# Designing a minibinder against archaeal NusA

How does a small protein grip a surface that is partly greasy and partly charged? This site on an archaeal protein, the probable transcription termination protein NusA, mixes hydrophobic helical side chains with arginines, glutamines and stretches of loop. A binder has to cover the nonpolar parts without stranding polar groups that would otherwise face water.

Target sequence: MPEITLTQNEIGLIARFQSITRATVRDCIIEGDEGVTFVVGSSDVGRAIGKKGANIKQASKVLKKEVHVVAYSEDPVKFIKNVMYPIKPKTINIEGKNSKTIAKVSVEARDRGSAIGSRGKNIHRLRNIVIRHHNIDDVTII

Starting binder, 77 residues: MEKSVEEKIEELIEAIEEVAKREGKNPELIKEKLRELLKNEEVAKYFIEGWEESGDKEELAQEFLRLIQRLYERRKN

Co-folded model of the target and the binder:
Amino acid sequence: MPEITLTQNEIGLIARFQSITRATVRDCIIEGDEGVTFVVGSSDVGRAIGKKGANIKQASKVLKKEVHVVAYSEDPVKFIKNVMYPIKPKTINIEGKNSKTIAKVSVEARDRGSAIGSRGKNIHRLRNIVIRHHNIDDVTII
Amino acid sequence: MEKSVEEKIEELIEAIEEVAKREGKNPELIKEKLRELLKNEEVAKYFIEGWEESGDKEELAQEFLRLIQRLYERRKN
Repeated sequence: MPEITLTQNEIGLIARFQSITRATVRDCIIEGDEGVTFVVGSSDVGRAIGKKGANIKQASKVLKKEVHVVAYSEDPVKFIKNVMYPIKPKTINIEGKNSKTIAKVSVEARDRGSAIGSRGKNIHRLRNIVIRHHNIDDVTII
Repeated sequence: MEKSVEEKIEELIEAIEEVAKREGKNPELIKEKLRELLKNEEVAKYFIEGWEESGDKEELAQEFLRLIQRLYERRKN
């Protein structure tokens, strides 16, 4: 199982987010200067979002970043679905290949551009998050 | 009434130290790691702002202790 390494800056972001939401955070992924994703336990999603999004909106304001929340799951297929939300994959198959474990994800044709994102932004984000939390070496949109 | 930054930091450290004592953790090690972490000005700002806004400082101190432990244990690798 991969270990999650947190820097002082990520610890600071988690501290502030947890103080606002009271959700327990499992991971913090900094996405350039403008964005951050917090991975929380499934039982903490409600606290992280808050009623009518009040908590996540306040966190975004205070941190001066676009804040995303992803529910953790011990099931890698479910976790991939959570990261990809609101895009709903058609199939997710986790396969062994050349001593590596690869998640192959299909989406509707109309969603493919969004799933990959401009210059691969969204597929890179999906890959980064999934690899940190599961024994998966790569994620591809087929 | 506003406290100085130094007074806020000390209040925060004392609260976390007390939680560490009650839970049978090494309070001096926790305090050392917390002082190290709070030398980072941006991180200190986040901790202090959260501390000042909290209506339940005891529960927040417990959460902050967990965060310090995560940083410390990862550094052993």

All structures and binding effects here are computed, not measured. Each mutant is made from the running best and compared with it. Edited positions always belong to the binder.

## L37->V

L37, in the binder's second helix, rests against target Q8. What does a shorter side chain do here?

The edit is predicted to weaken binding and is dropped. V37 only grazes target Q8 and I11, probably because it lacks leucine's reach.

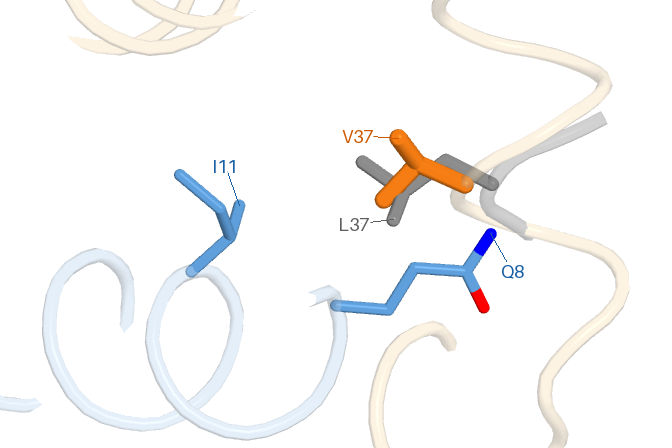
L37->V beside target Q8 and I11, with the old side chain gray, the new one orange and the target's residues blue. Here and below, any dashes link polar atoms that lie close in one sampled model; only those that persist from model to model count as bonds in the text.

## E63->I

E63, in the fourth helix, forms a salt bridge with target R22. How does a hydrophobic replacement fare?

It is predicted to strengthen binding, and this mutant becomes the running best. I63 lies against target Q18 and R22, although binder N40 loses its hydrogen bond to target N9. Binder E59 already pairs with R22, so a second acid may be worth less than contact with the carbon stems of these target side chains.

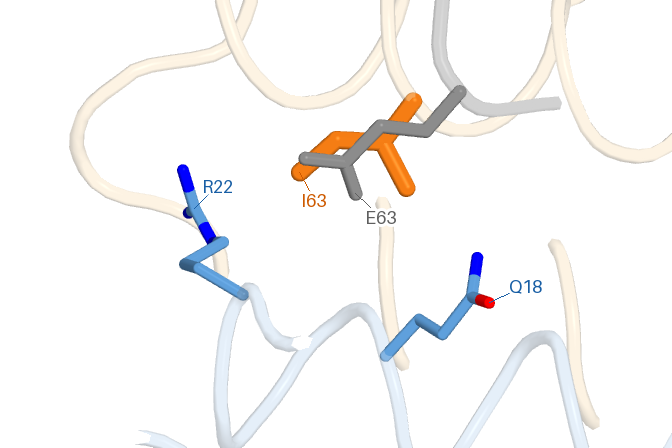
E63->I with target Q18 and R22.

## L60->K/L67->H/R74->I

In the fourth helix, L60 contacts target S19, and L67 covers target I11, I14 and A15. R74, in the tail, brushes target E3. What follows when all three change?

Predicted binding weakens sharply, and the edits are discarded. The mutant cannot be placed reliably on the target. Polar replacements for the leucines plausibly disrupt nonpolar packing, but no edit is tested alone.

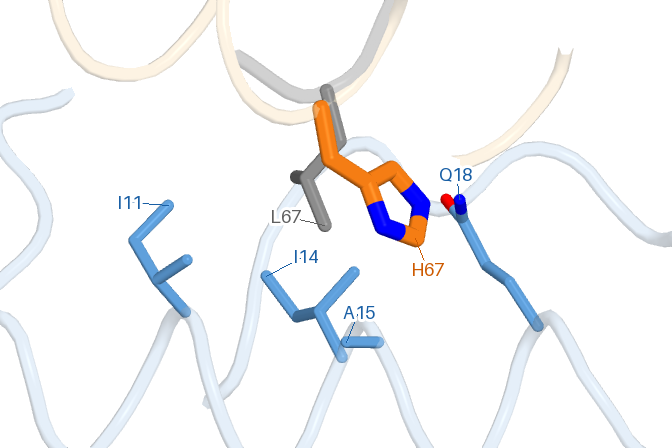
L67->H with target I11, I14, A15 and Q18, the mutant overlaid on the earlier design's pose.

## E42->S/E59->L

E42, in the third helix, skims target N9. E59, in the fourth, lies against target R22 and pairs with its charge. What does removing both acids do?

The pair is predicted to weaken binding and is not kept. S42 makes no lasting contact. L59 still touches R22, but the salt bridge is gone, as is binder S54's hydrogen bond to that arginine. Losing these polar partners may explain the cost.

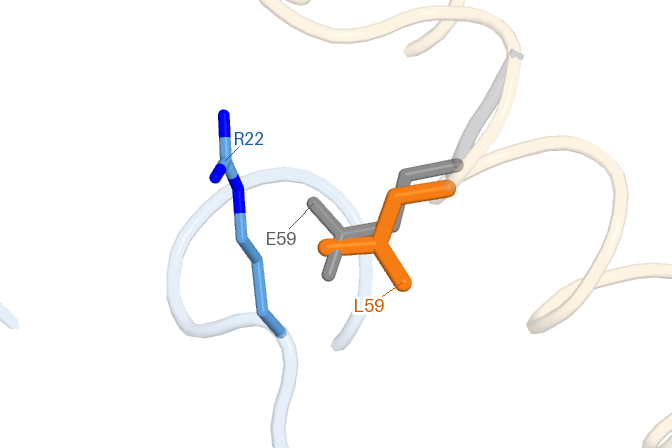
E59->L with target R22.

## L71->F/Y72->P

Just past the fourth helix, L71 touches target I11, while Y72 has no regular partner. How do phenylalanine and proline fare?

Together they are predicted to strengthen binding, and both join the running best. F71 contacts target Q8 as well as I11, P72 meets target T5, and binder R70 gains contact with target L6. The ring may cover more surface while proline restrains the tail, though their contributions cannot be separated.

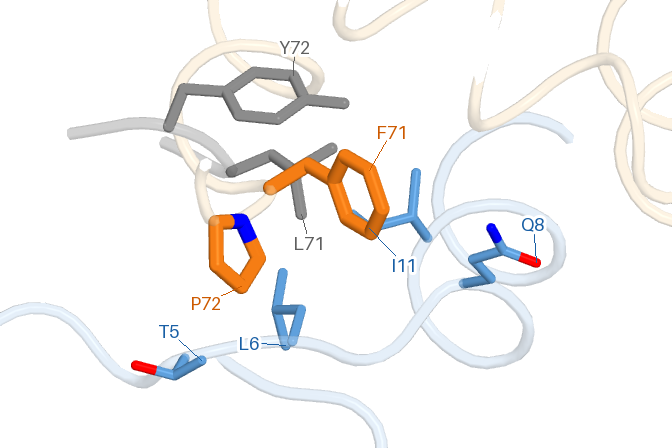
L71->F/Y72->P with target T5, L6, Q8 and I11.

## I30->T

I30, in the second helix, has no consistent contact with the target. Does a polar side chain matter here?

Predicted binding is essentially unchanged, so I30 stays. T30 also stays clear of the target, which likely explains the indifference.

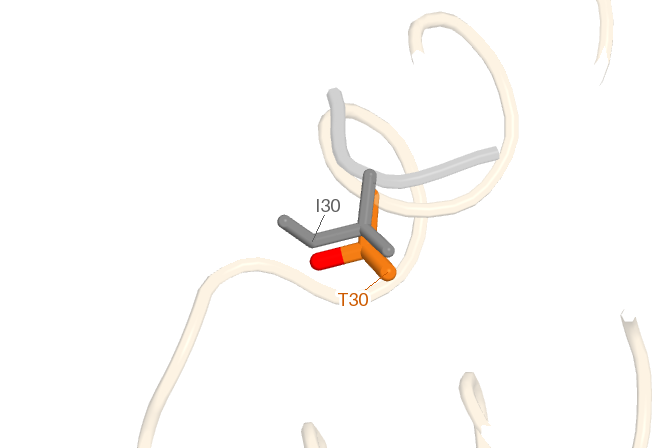
I30->T, with no target residue near enough to draw.

## Y46->W/E53->Q

In the third helix, Y46 spans target G12, L13, R16 and L63, and E53 forms a salt bridge with R16. What comes of a bigger ring and a neutral amide?

The model predicts weaker binding, and neither edit is retained. W46 touches the same residues as tyrosine, while Q53 hydrogen-bonds to R16. The lost charge pairing is one plausible cause, but a poorer ring fit is also possible.

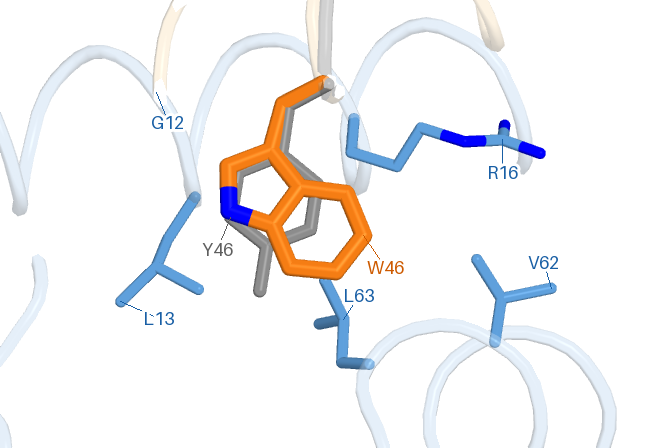
Y46->W with target G12, L13, R16, V62 and L63.

## V43->I

V43, in the third helix, sits against target Q8 and G12. What does an extra carbon do?

It is predicted to weaken binding, so valine remains. I43 keeps Q8 but loses G12, and binder N40 no longer hydrogen-bonds to Q8. Glycine lets helices approach closely, and added bulk may disturb that fit.

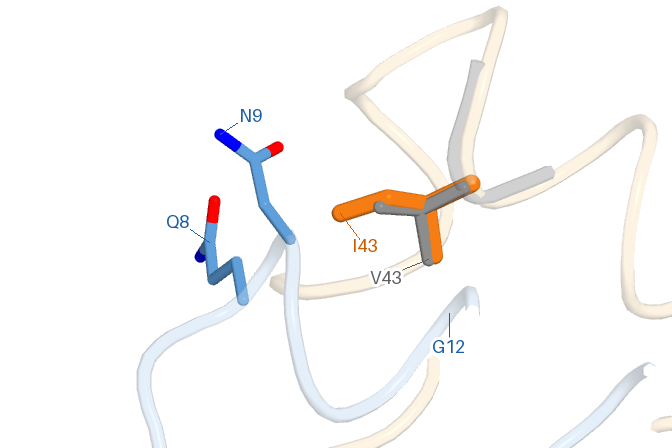
V43->I with target Q8, N9 and G12.

## F47->Y/E49->W/I63->N

In the third helix, F47 covers target I11 and A15, and E49 lies along target R16 in a salt bridge. I63 contacts target Q18 and R22. How does the interface respond to this combination?

The edits are predicted to weaken binding greatly and are set aside. No trustworthy binding arrangement emerges. Adding polarity at nonpolar contacts while deleting a salt bridge may be too much, but the blame cannot be divided.

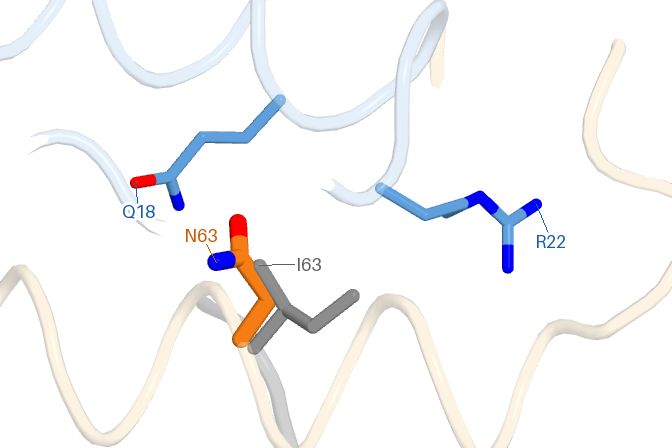
I63->N with target Q18 and R22, the mutant overlaid on the earlier design's pose.

## E49->L/S54->D/L67->Y

E49 pairs with target R16, loop residue S54 hydrogen-bonds to target R22, and L67 covers target I11, I14 and A15. What happens with these replacements?

Binding is predicted to fall steeply, leaving the running best unchanged. The mutant's position on the target is uncertain. Tyrosine may crowd the hydrophobic patch, and leucine cannot balance R16's charge, though neither explanation is isolated.

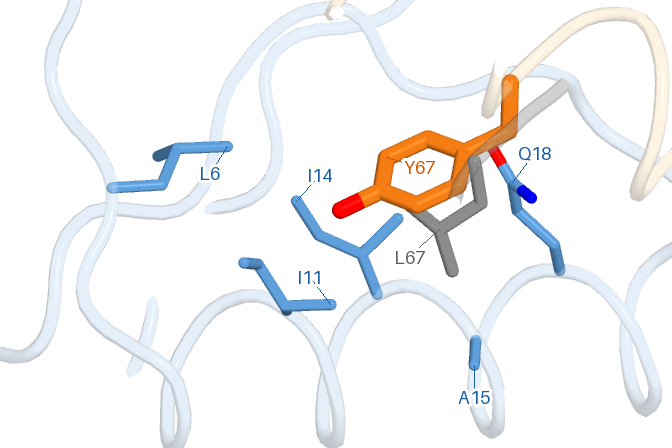
L67->Y with target L6, I11, I14, A15 and Q18.

## F47->I/E49->R/I63->L

F47 meets target I11 and A15, E49 pairs with target R16, and I63 leans on target Q18 and R22. What do two hydrophobic swaps and a charge reversal bring?

A large loss in predicted binding rules this mutant out. I47 only brushes A15, and R49 hardly reaches R16. Binder L63 keeps isoleucine's partners and adds target T24. The missing ring and the meeting of like charges therefore seem the likelier causes.

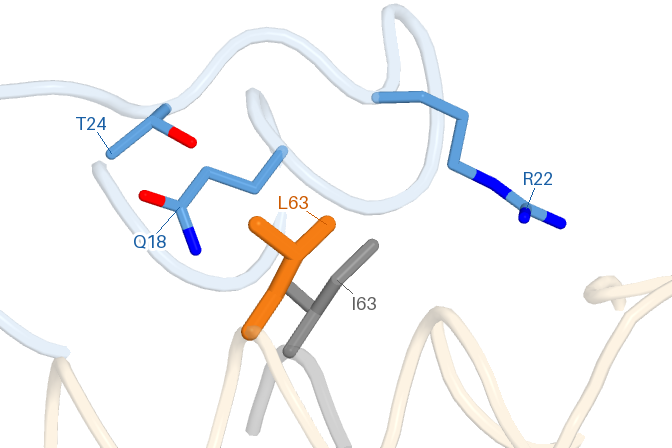
I63->L with target Q18, R22 and T24.

## F47->Y

F47 rests on target I11 and A15. What does adding a hydroxyl do by itself?

This is predicted to weaken binding, and F47 stays. Y47 retains A15 but loses I11, suggesting that the hydroxyl sits poorly in these nonpolar surroundings. It may account for part of the loss in F47->Y/E49->W/I63->N.

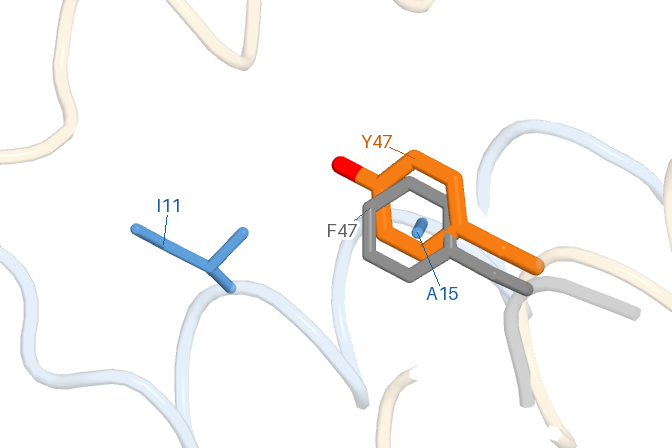
F47->Y with target I11 and A15.

## E59->Q/I63->S

E59 forms a salt bridge with target R22, while I63 touches target Q18 and R22. How do neutral polar residues compare?

Predicted binding holds about level, and the edits are not adopted. Q59 only skims R22, and binder S54 loses its bond to that arginine. However, S63 hydrogen-bonds to Q18, binder R70 gains a backbone hydrogen bond with target L6, and binder F71 meets target T7. These gains may offset the losses.

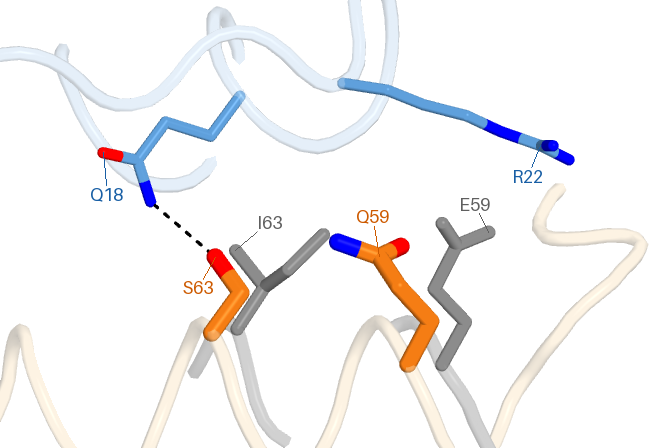
E59->Q/I63->S with target Q18 and R22.

## F47->Y/E59->D/L60->T

F47 contacts target I11 and A15, E59 pairs with target R22, and L60 rests against target S19. What is the effect of a hydroxyl on the ring and two shorter side chains?

Binding is predicted to weaken severely, and none is kept. Y47 touches both of phenylalanine's partners, D59 keeps the salt bridge, and T60 hydrogen-bonds to R22. Packing between L60 and S19 disappears, as does that between binder I63 and R22. This may add to tyrosine's own cost, though the contacts do not fully explain so large a drop.

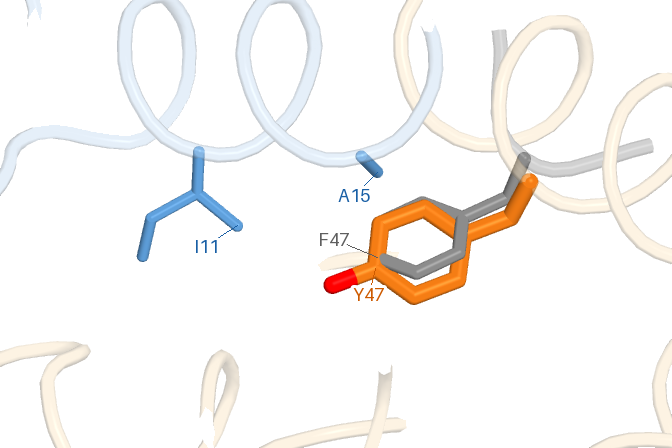
F47->Y with target I11 and A15.

## D56->Y/R70->H

Loop residue D56 grazes target R22. R70, in the fourth helix, hydrogen-bonds to the backbone of target I4, V25 and R26 and touches target L6. How do rings fare at these positions?

The prediction is weaker binding, so both edits are dropped. Y56 lies against R22, but binder S54 loses its bond there, and H70 has no stable contact. Histidine is probably too short to reproduce arginine's backbone bonds.

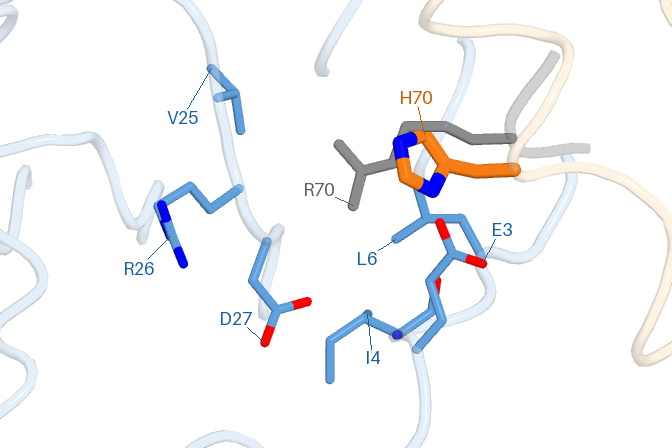
R70->H with target E3, I4, L6, V25, R26 and D27.

## V43->A/E73->I/K76->N

V43 contacts target Q8 and G12, while tail residues E73 and K76 have no regular partners. What results from trimming the valine and removing both charges?

These edits are predicted to strengthen binding and are carried forward. A43 only brushes Q8 and G12. I73 settles against target Q8 and I11, and N76 nestles by target N9, hydrogen-bonding to it and to the backbone of Q8 and N9.

Binder E36 gains a backbone hydrogen bond to Q8, and binder N40 now rests on Q8 and bonds to N9. In exchange, binder R70 loses its contacts with target L6 and R26, and binder F71 leaves Q8. The newly engaged tail plausibly drives the gain, perhaps helped by room from alanine, but no edit is isolated.

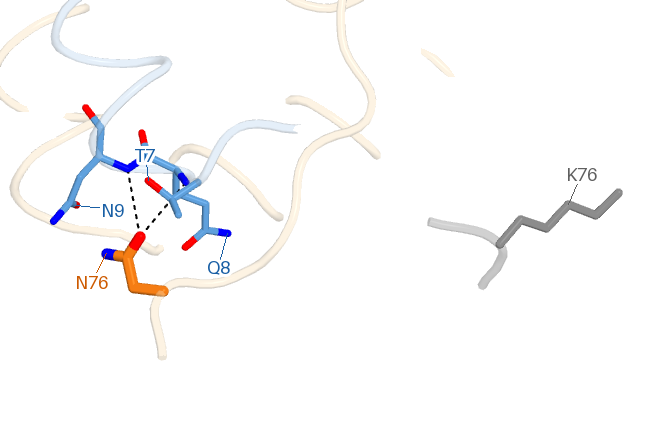
K76->N with target T7, Q8 and N9, the old binder overlaid on the new pose.

## The overall best design

The best design carries V43->A/E63->I/L71->F/Y72->P/E73->I/K76->N. Its interface is modelled with confidence, and it is predicted to bind far more strongly than the start.

Final sequence: MEKSVEEKIEELIEAIEEVAKREGKNPELIKEKLRELLKNEEAAKYFIEGWEESGDKEELAQIFLRLIQRFPIRRNN

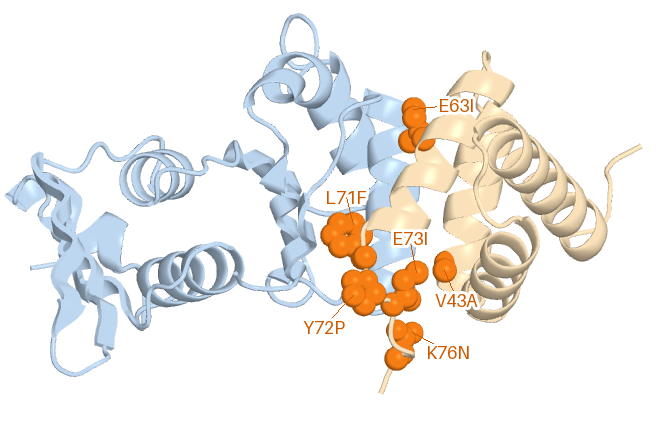
The whole final complex, with the target pale blue, the binder pale orange and side chains that differ from the start as orange spheres.

## What this target wants from a binder

The predictions favor nonpolar cover for target I11, I14 and A15, supplied by binder F47, F64, L67 and F71. Around this core, they favor L37 reaching target Q8, Y46 over target G12 and L13, and L60 against target S19. Position 43 seems to need a small side chain.

Target R16 is partnered by the acids E49 and E53, and target R22 by E59 and S54. Isoleucine suits position 63 better than glutamate, though serine is tolerated alongside Q59. R70 supplies a long hydrogen-bond donor that reaches the target backbone. In the tail, the favored combination is P72, a hydrophobic I73 and an amide at 76, lying along the target's N-terminal loop and the start of its helix.

The clearest things to avoid are a shorter side chain at 37, more bulk at 43 and a hydroxyl on the ring at 47. Combined edits also caution against polar or oversized replacements for L60 and L67, removing the acids facing R16, and shortening R70.